Target, a PRD domain-containing protein from Bacillaceae: MNQIQLEEKLSILLTSRVITKNAFNTTLNTFVFLSEKLKKEVIKDSEMFWTHMAMALTRIKEGESEEVPANAIINEMYETPYKSAIEEVIDFIHSLAGLELPEGELVYFYLHLHKVIESNK

Starting binder, a nanobody (VHH): DVQLVESGGGLVQAGGSLRLSCAASGFTVSDVGMYWGRQAPGKGREWVSGISEGEGYPAYASSVKGRFTISRDNAKNTLYLQMNNLKPEDTALYYCAKAVLYEEPREYWGQGTQVTVSS

The site is mostly helical. The binder's CDR3 loop meets target residues including Leu14, Lys21, Phe24, Asn25, Leu28 and Asn29. CDR2 lies along the target's His94 to Leu96 and the following loop, Gly98 to Glu100, while framework Trp47 rests on the target's Phe33, Glu88, Asp91 and Phe92. Numbering runs sequentially along each chain, not by an antibody scheme.

All structures are computed, and every binding verdict comes from a prediction of the interface, not a measurement. Each trial is compared with the parent, the best design so far.

## Trial 1: V100E

Problem: What happens when CDR3 Val100 becomes glutamate?

Solution: V100E is predicted to destabilize the complex greatly. Val100 lies against target Leu28 and Asn29, with a backbone hydrogen bond to Asn29. The variant has no reliable modelled placement, but a longer, charged side chain plausibly fits badly beside the leucine.

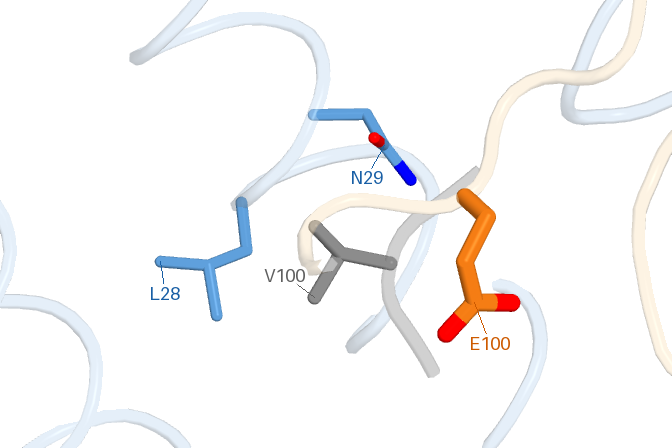
V100E beside target Leu28 and Asn29, with the old side chain gray, the new one orange and target residues blue. Only one of the repeated predictions is pictured each time, with dashes for its possible hydrogen bonds; a bond that most other predictions lack is treated as absent in the text.

## Trial 2: E107D

Problem: How does a shorter acid fare in place of CDR3 Glu107?

Solution: E107D scores far below the parent. Glu107 sits near the like-charged target Glu36, and aspartate keeps that charge. The variant cannot be placed confidently, so the size of the loss is unexplained.

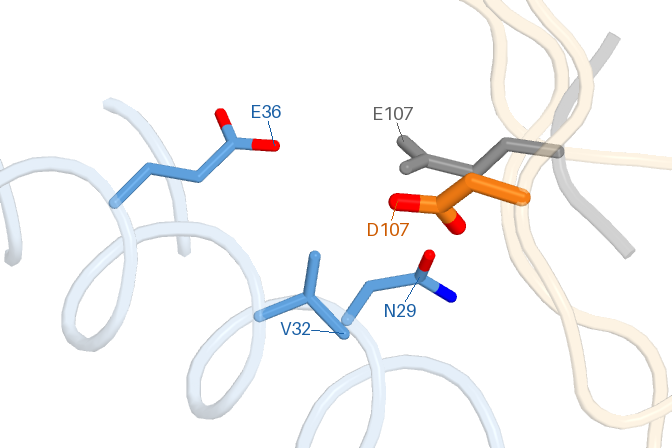
E107D with target Asn29, Val32 and Glu36.

## Trial 3: Y57K

Problem: What does lysine do in place of CDR2 Tyr57?

Solution: A large destabilization is predicted for Y57K. Tyr57 covers target His94, Gly98, Leu99 and Glu100, and hydrogen-bonds to Glu100. Lysine could in principle pair with that acid, but no dependable arrangement emerges, suggesting that the broad ring matters more.

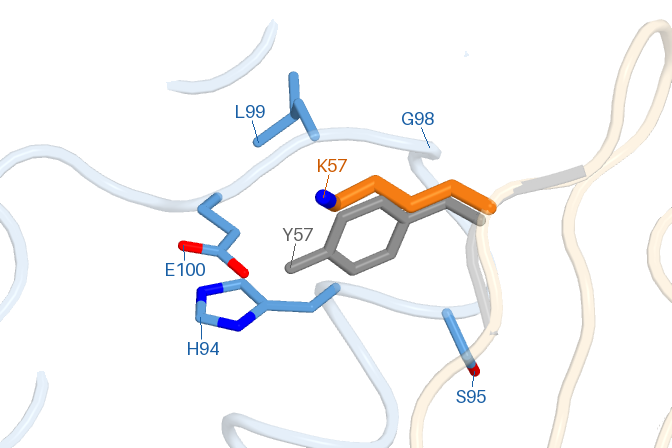
Y57K with target His94, Gly98, Leu99 and Glu100.

## Trial 4: V100A

Problem: What follows from trimming CDR3 Val100 to alanine?

Solution: V100A is predicted to stabilize the complex greatly, and the variant becomes the parent. Alanine keeps the contact with target Leu28 and the backbone hydrogen bond to Asn29, but no longer packs against Asn29. Together with V100E, this suggests a tight spot that suits a small side chain.

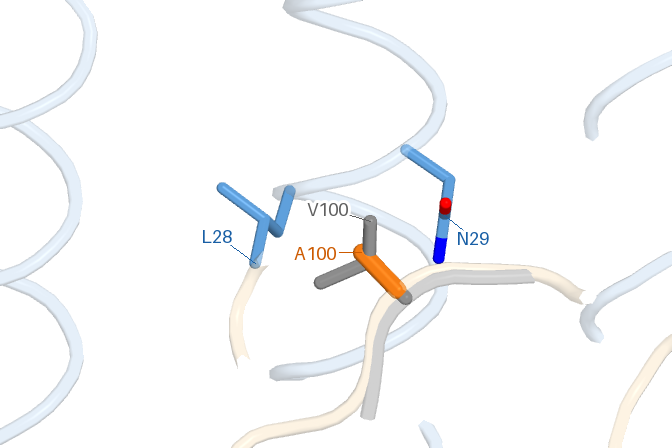
V100A beside target Leu28 and Asn29.

## Trial 5: S52A and Y102M

Problem: How does the binder fare with alanine for CDR2 Ser52 and methionine for CDR3 Tyr102?

Solution: S52A with Y102M scores below the parent. Ala52 keeps the backbone hydrogen bond to target Ser95 but loses contact with Leu96. Met102, like the tyrosine, touches target Leu14, Lys21 and Phe24 and bonds through its backbone to Asn25. Elsewhere, binder Trp47 gains a backbone hydrogen bond to target Glu88, and binder Ala99 meets target Leu96. Either replacement could account for the decline.

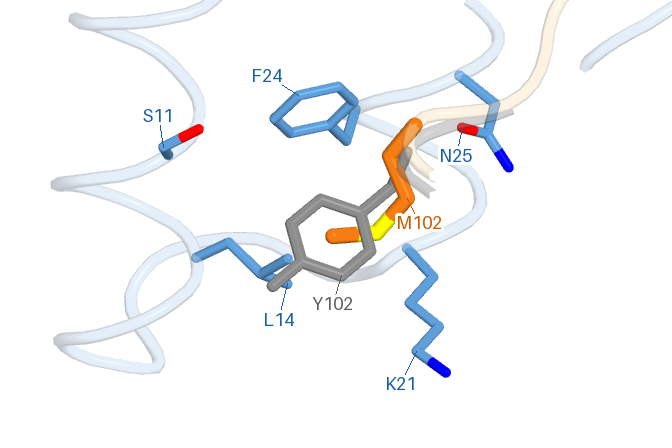
Y102M with target Leu14, Lys21, Phe24 and Asn25.

## Trial 6: L101T

Problem: What is the effect of exchanging CDR3 Leu101 for threonine?

Solution: L101T scores above the parent and is carried forward. Leucine only grazes target Asn25 and Leu28, whereas threonine settles against Asn25, perhaps because a compact side chain fits there more easily. Binder Glu103 also gains packing against target Lys21, while binder Pro105 loses a backbone hydrogen bond to target Gln3.

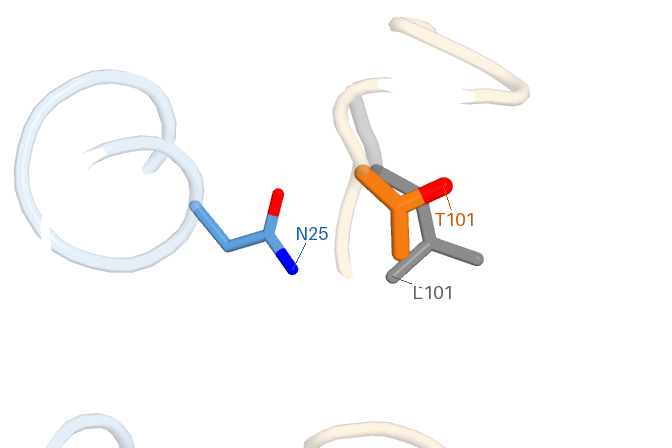
L101T beside target Asn25.

## Trial 7: A99L

Problem: What happens when CDR3 Ala99 grows into leucine?

Solution: A99L is predicted to destabilize the complex severely. Alanine makes only marginal contact with target Asn29 and Leu96, and leucine packs against both. More contact need not mean a better fit: the extra bulk may crowd the interface.

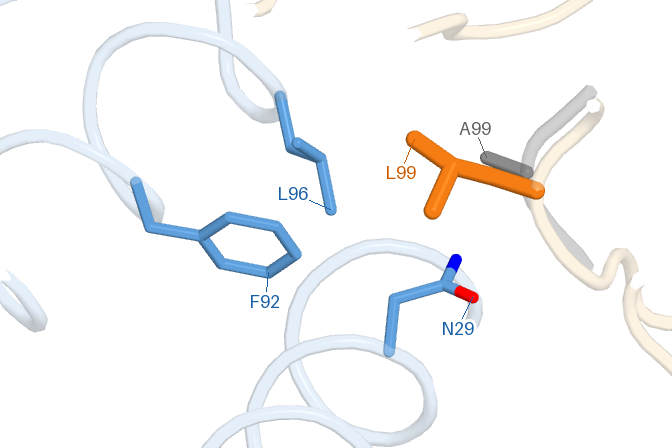
A99L with target Asn29, Phe92 and Leu96.

## Trial 8: G50D and I51F

Problem: How do aspartate for Gly50 and phenylalanine for Ile51 fare together in CDR2?

Solution: G50D with I51F scores far below the parent. Both original residues just brush target Ser95, and the variant has no trustworthy position on the target. Added charge or bulk could be responsible, but the replacements cannot be separated.

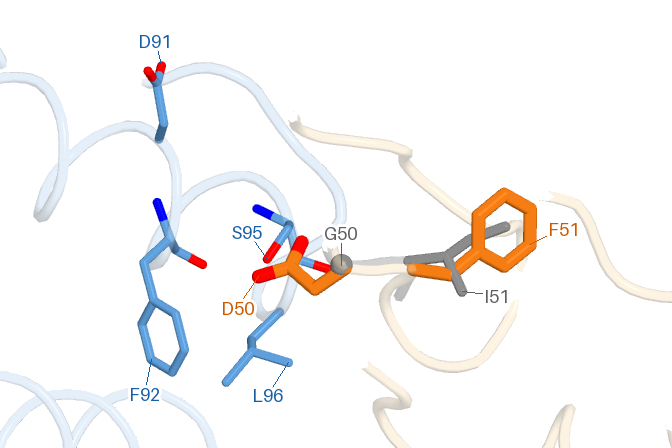
G50D and I51F laid onto the parent's pose, with target Asp91, Phe92, Ser95 and Leu96.

## Trial 9: G33L

Problem: What does leucine do in place of CDR1 Gly33?

Solution: The prediction for G33L is a much less stable complex. Glycine lies at the edge of contact with target Leu96. A hydrophobic partner for that leucine seems reasonable, yet the variant finds no clear binding arrangement, possibly for lack of room.

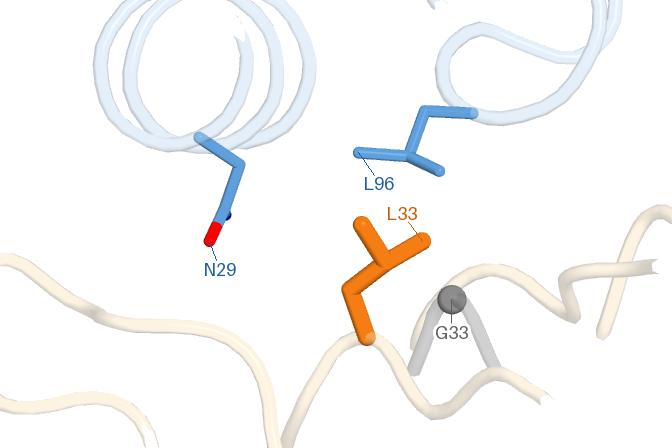
G33L with target Asn29 and Leu96.

## Trial 10: G50H and P105S

Problem: What results from histidine for CDR2 Gly50 and serine for CDR3 Pro105?

Solution: Together, G50H and P105S score far below the parent. His50 contacts target Phe92, Ser95 and Leu96 and hydrogen-bonds to Ser95. Ser105 trades proline's packing against target Glu7 for a hydrogen bond.

Nearby, binder Ser52 loses its backbone bond to target Ser95, while binder Tyr57 gains one but leaves target His94. Binder Trp47 also loses target Asp91. These shifts suggest that histidine displaces its neighbors, though removing the proline may contribute too.

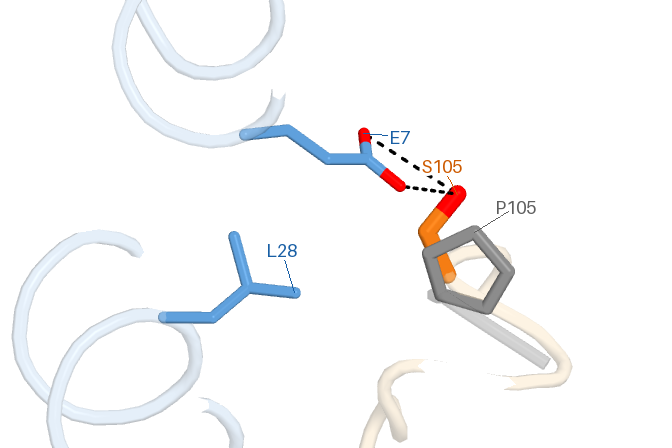
P105S with target Glu7 and Leu28.

## Trial 11: G50P

Problem: How does proline fare as the sole replacement, at CDR2 Gly50?

Solution: G50P is predicted to destabilize the complex greatly. Proline presses against target Phe92, Ser95 and Leu96, with a backbone hydrogen bond to Ser95. Binder Tyr57 gains packing and a backbone bond with that serine, but binder Ala59 loses touch with it, and binder Trp47 leaves target Asp91. Glycine's small size or backbone freedom probably helps this surface seat.

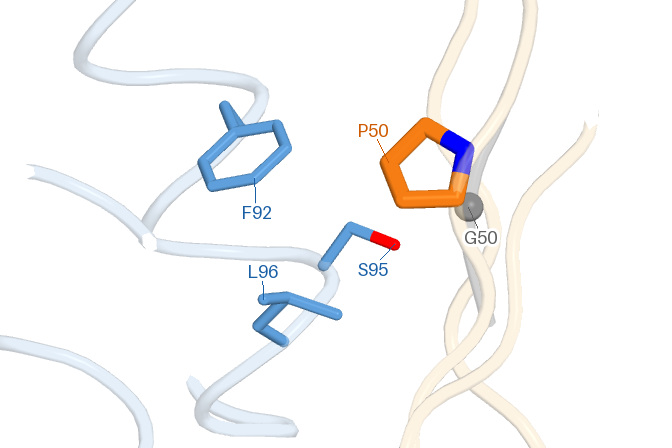
G50P with target Phe92, Ser95 and Leu96.

## Trial 12: G50E and S52G

Problem: What happens in CDR2 when Gly50 becomes glutamate and Ser52 becomes glycine?

Solution: G50E with S52G scores far below the parent. In the parent, Gly50 skims target Ser95, while Ser52 bonds to that residue backbone to backbone and touches target Leu96. The variant's contacts are too uncertain to read. The result fits a preference for glycine at position 50 without isolating it.

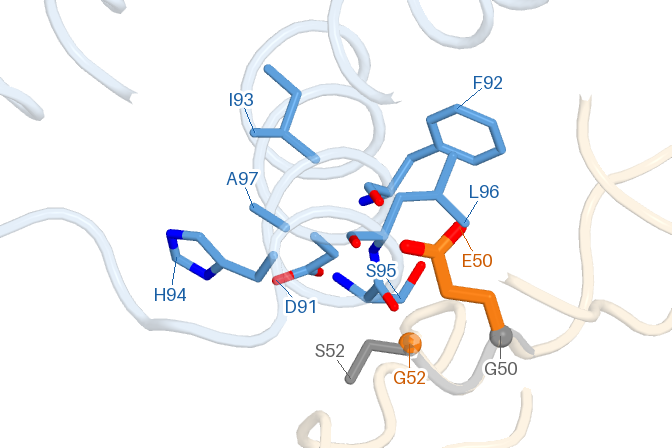
G50E and S52G laid onto the parent's pose, with target Asp91 through Ala97.

## Trial 13: T101V

Problem: Does swapping the hydroxyl of CDR3 Thr101 for a methyl group matter?

Solution: T101V scores about level with the parent, and threonine stays. Both residues rest against target Asn25. Their shared compact, branched shape therefore seems more important than the hydroxyl.

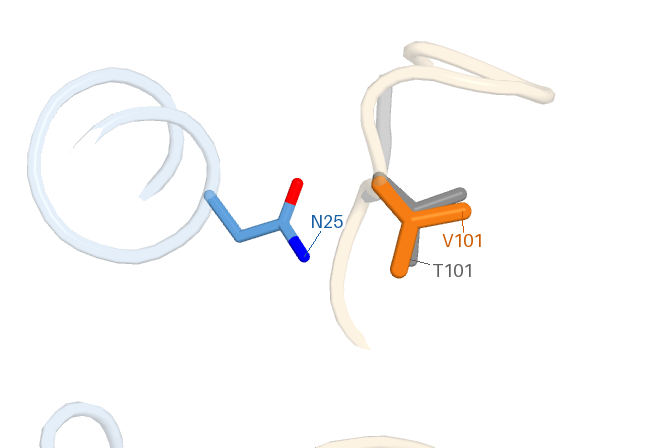
T101V beside target Asn25.

## Trial 14: A59I

Problem: What follows from enlarging CDR2 Ala59 to isoleucine?

Solution: A59I leaves predicted stability essentially unchanged and is not kept. Isoleucine adds target His94 to alanine's contacts with Asp91 and Ser95. Binder Ala99 gains contact with target Leu96, and binder Pro105 a backbone bond to target Gln3. However, binder Tyr57 loses target His94, and binder Lys65 loses its salt bridge to target Asp91. The gains and losses may cancel.

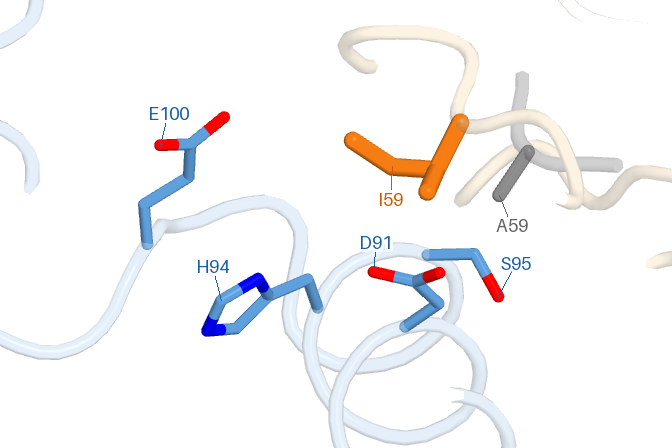
A59I with target Asp91, His94, Ser95 and Glu100.

## Trial 15: S52L and T101N

Problem: How does the binder respond to leucine for CDR2 Ser52 and asparagine for CDR3 Thr101?

Solution: A large destabilization is predicted for S52L with T101N. The parent's Ser52 sits close against target Ser95 and Leu96, and its Thr101 against target Asn25. No convincing placement emerges for the variant. Leucine may be too large where the backbones meet, but asparagine could share the cost.

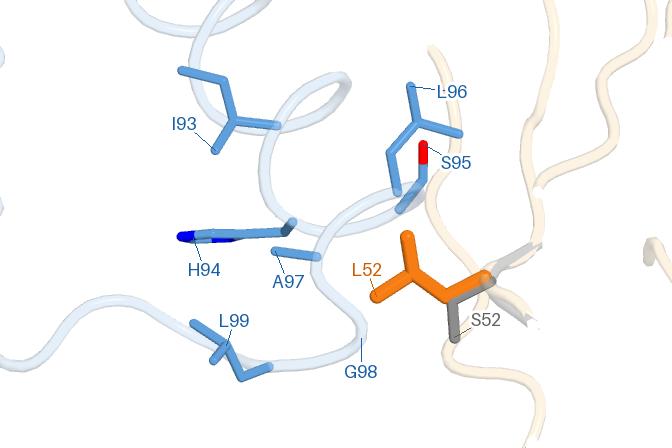
S52L laid onto the parent's pose, with target Ile93 through Leu99.

## Trial 16: E55N and E107V

Problem: What results from asparagine for CDR2 Glu55 and valine for CDR3 Glu107?

Solution: E55N with E107V is predicted to stabilize the complex, and both are kept. Glu55 has no consistent partner, whereas Asn55 hydrogen-bonds to the backbone of target Gly98. Val107 removes a negative charge near target Glu36 and lightly touches Asn29 and Val32. Binder Ala99 and Ala100 pick up packing against target Leu96 and Leu28, respectively, and binder Pro105 regains its backbone bond to target Gln3. Added contacts and reduced repulsion may both help, so neither replacement alone earns the credit.

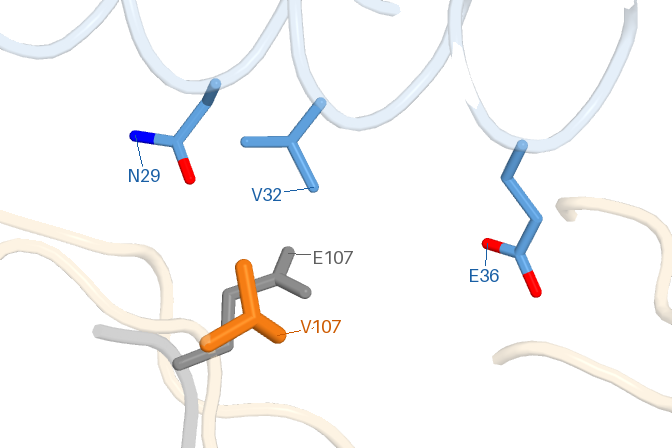
E107V with target Asn29, Val32 and Glu36.

## The resulting design

The best design in the series carries E55N, V100A, L101T and E107V. It scores far above the start, and its interface is predicted with confidence.

Its sequence: DVQLVESGGGLVQAGGSLRLSCAASGFTVSDVGMYWGRQAPGKGREWVSGISEGNGYPAYASSVKGRFTISRDNAKNTLYLQMNNLKPEDTALYYCAKAATYEEPRVYWGQGTQVTVSS

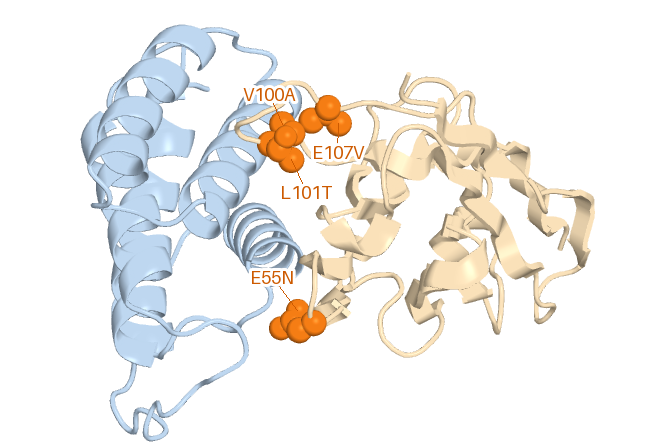
The whole final complex, with the target pale blue, the binder pale orange and side chains that differ from the start as orange spheres.

## What this target wants

The predictions favor an interface carried by aromatic side chains. Binder Trp47 lies on target Phe33, Asp91 and Phe92, with binder Tyr35 also against Phe92. Binder Tyr57 covers target His94 and the Gly98 to Glu100 loop, and binder Tyr102 meets target Leu14 and Phe24. Of these, only Tyr57 is tested alone, and lysine is a poor substitute.

Between these anchors, the models favor compact residues and backbone hydrogen bonds. Binder Ser52 bonds to target Ser95, and binder Ala100 to target Asn29, while threonine or valine at binder position 101 rests on target Asn25.

Charge should be complementary: in the final model, binder Glu103 pairs with target Lys21, and binder Arg45 with target Glu36. Neutral Asn55 and Val107 in the binder are favored, as a pair, over glutamates.

The predictions argue against leucine at binder positions 33 and 99, glutamate at 100 and aspartate at 107. Every variant that replaces binder Gly50 also scores far below its parent. Where a small binder residue only grazes the target around Ser95 and Leu96, the predictions favor leaving it small.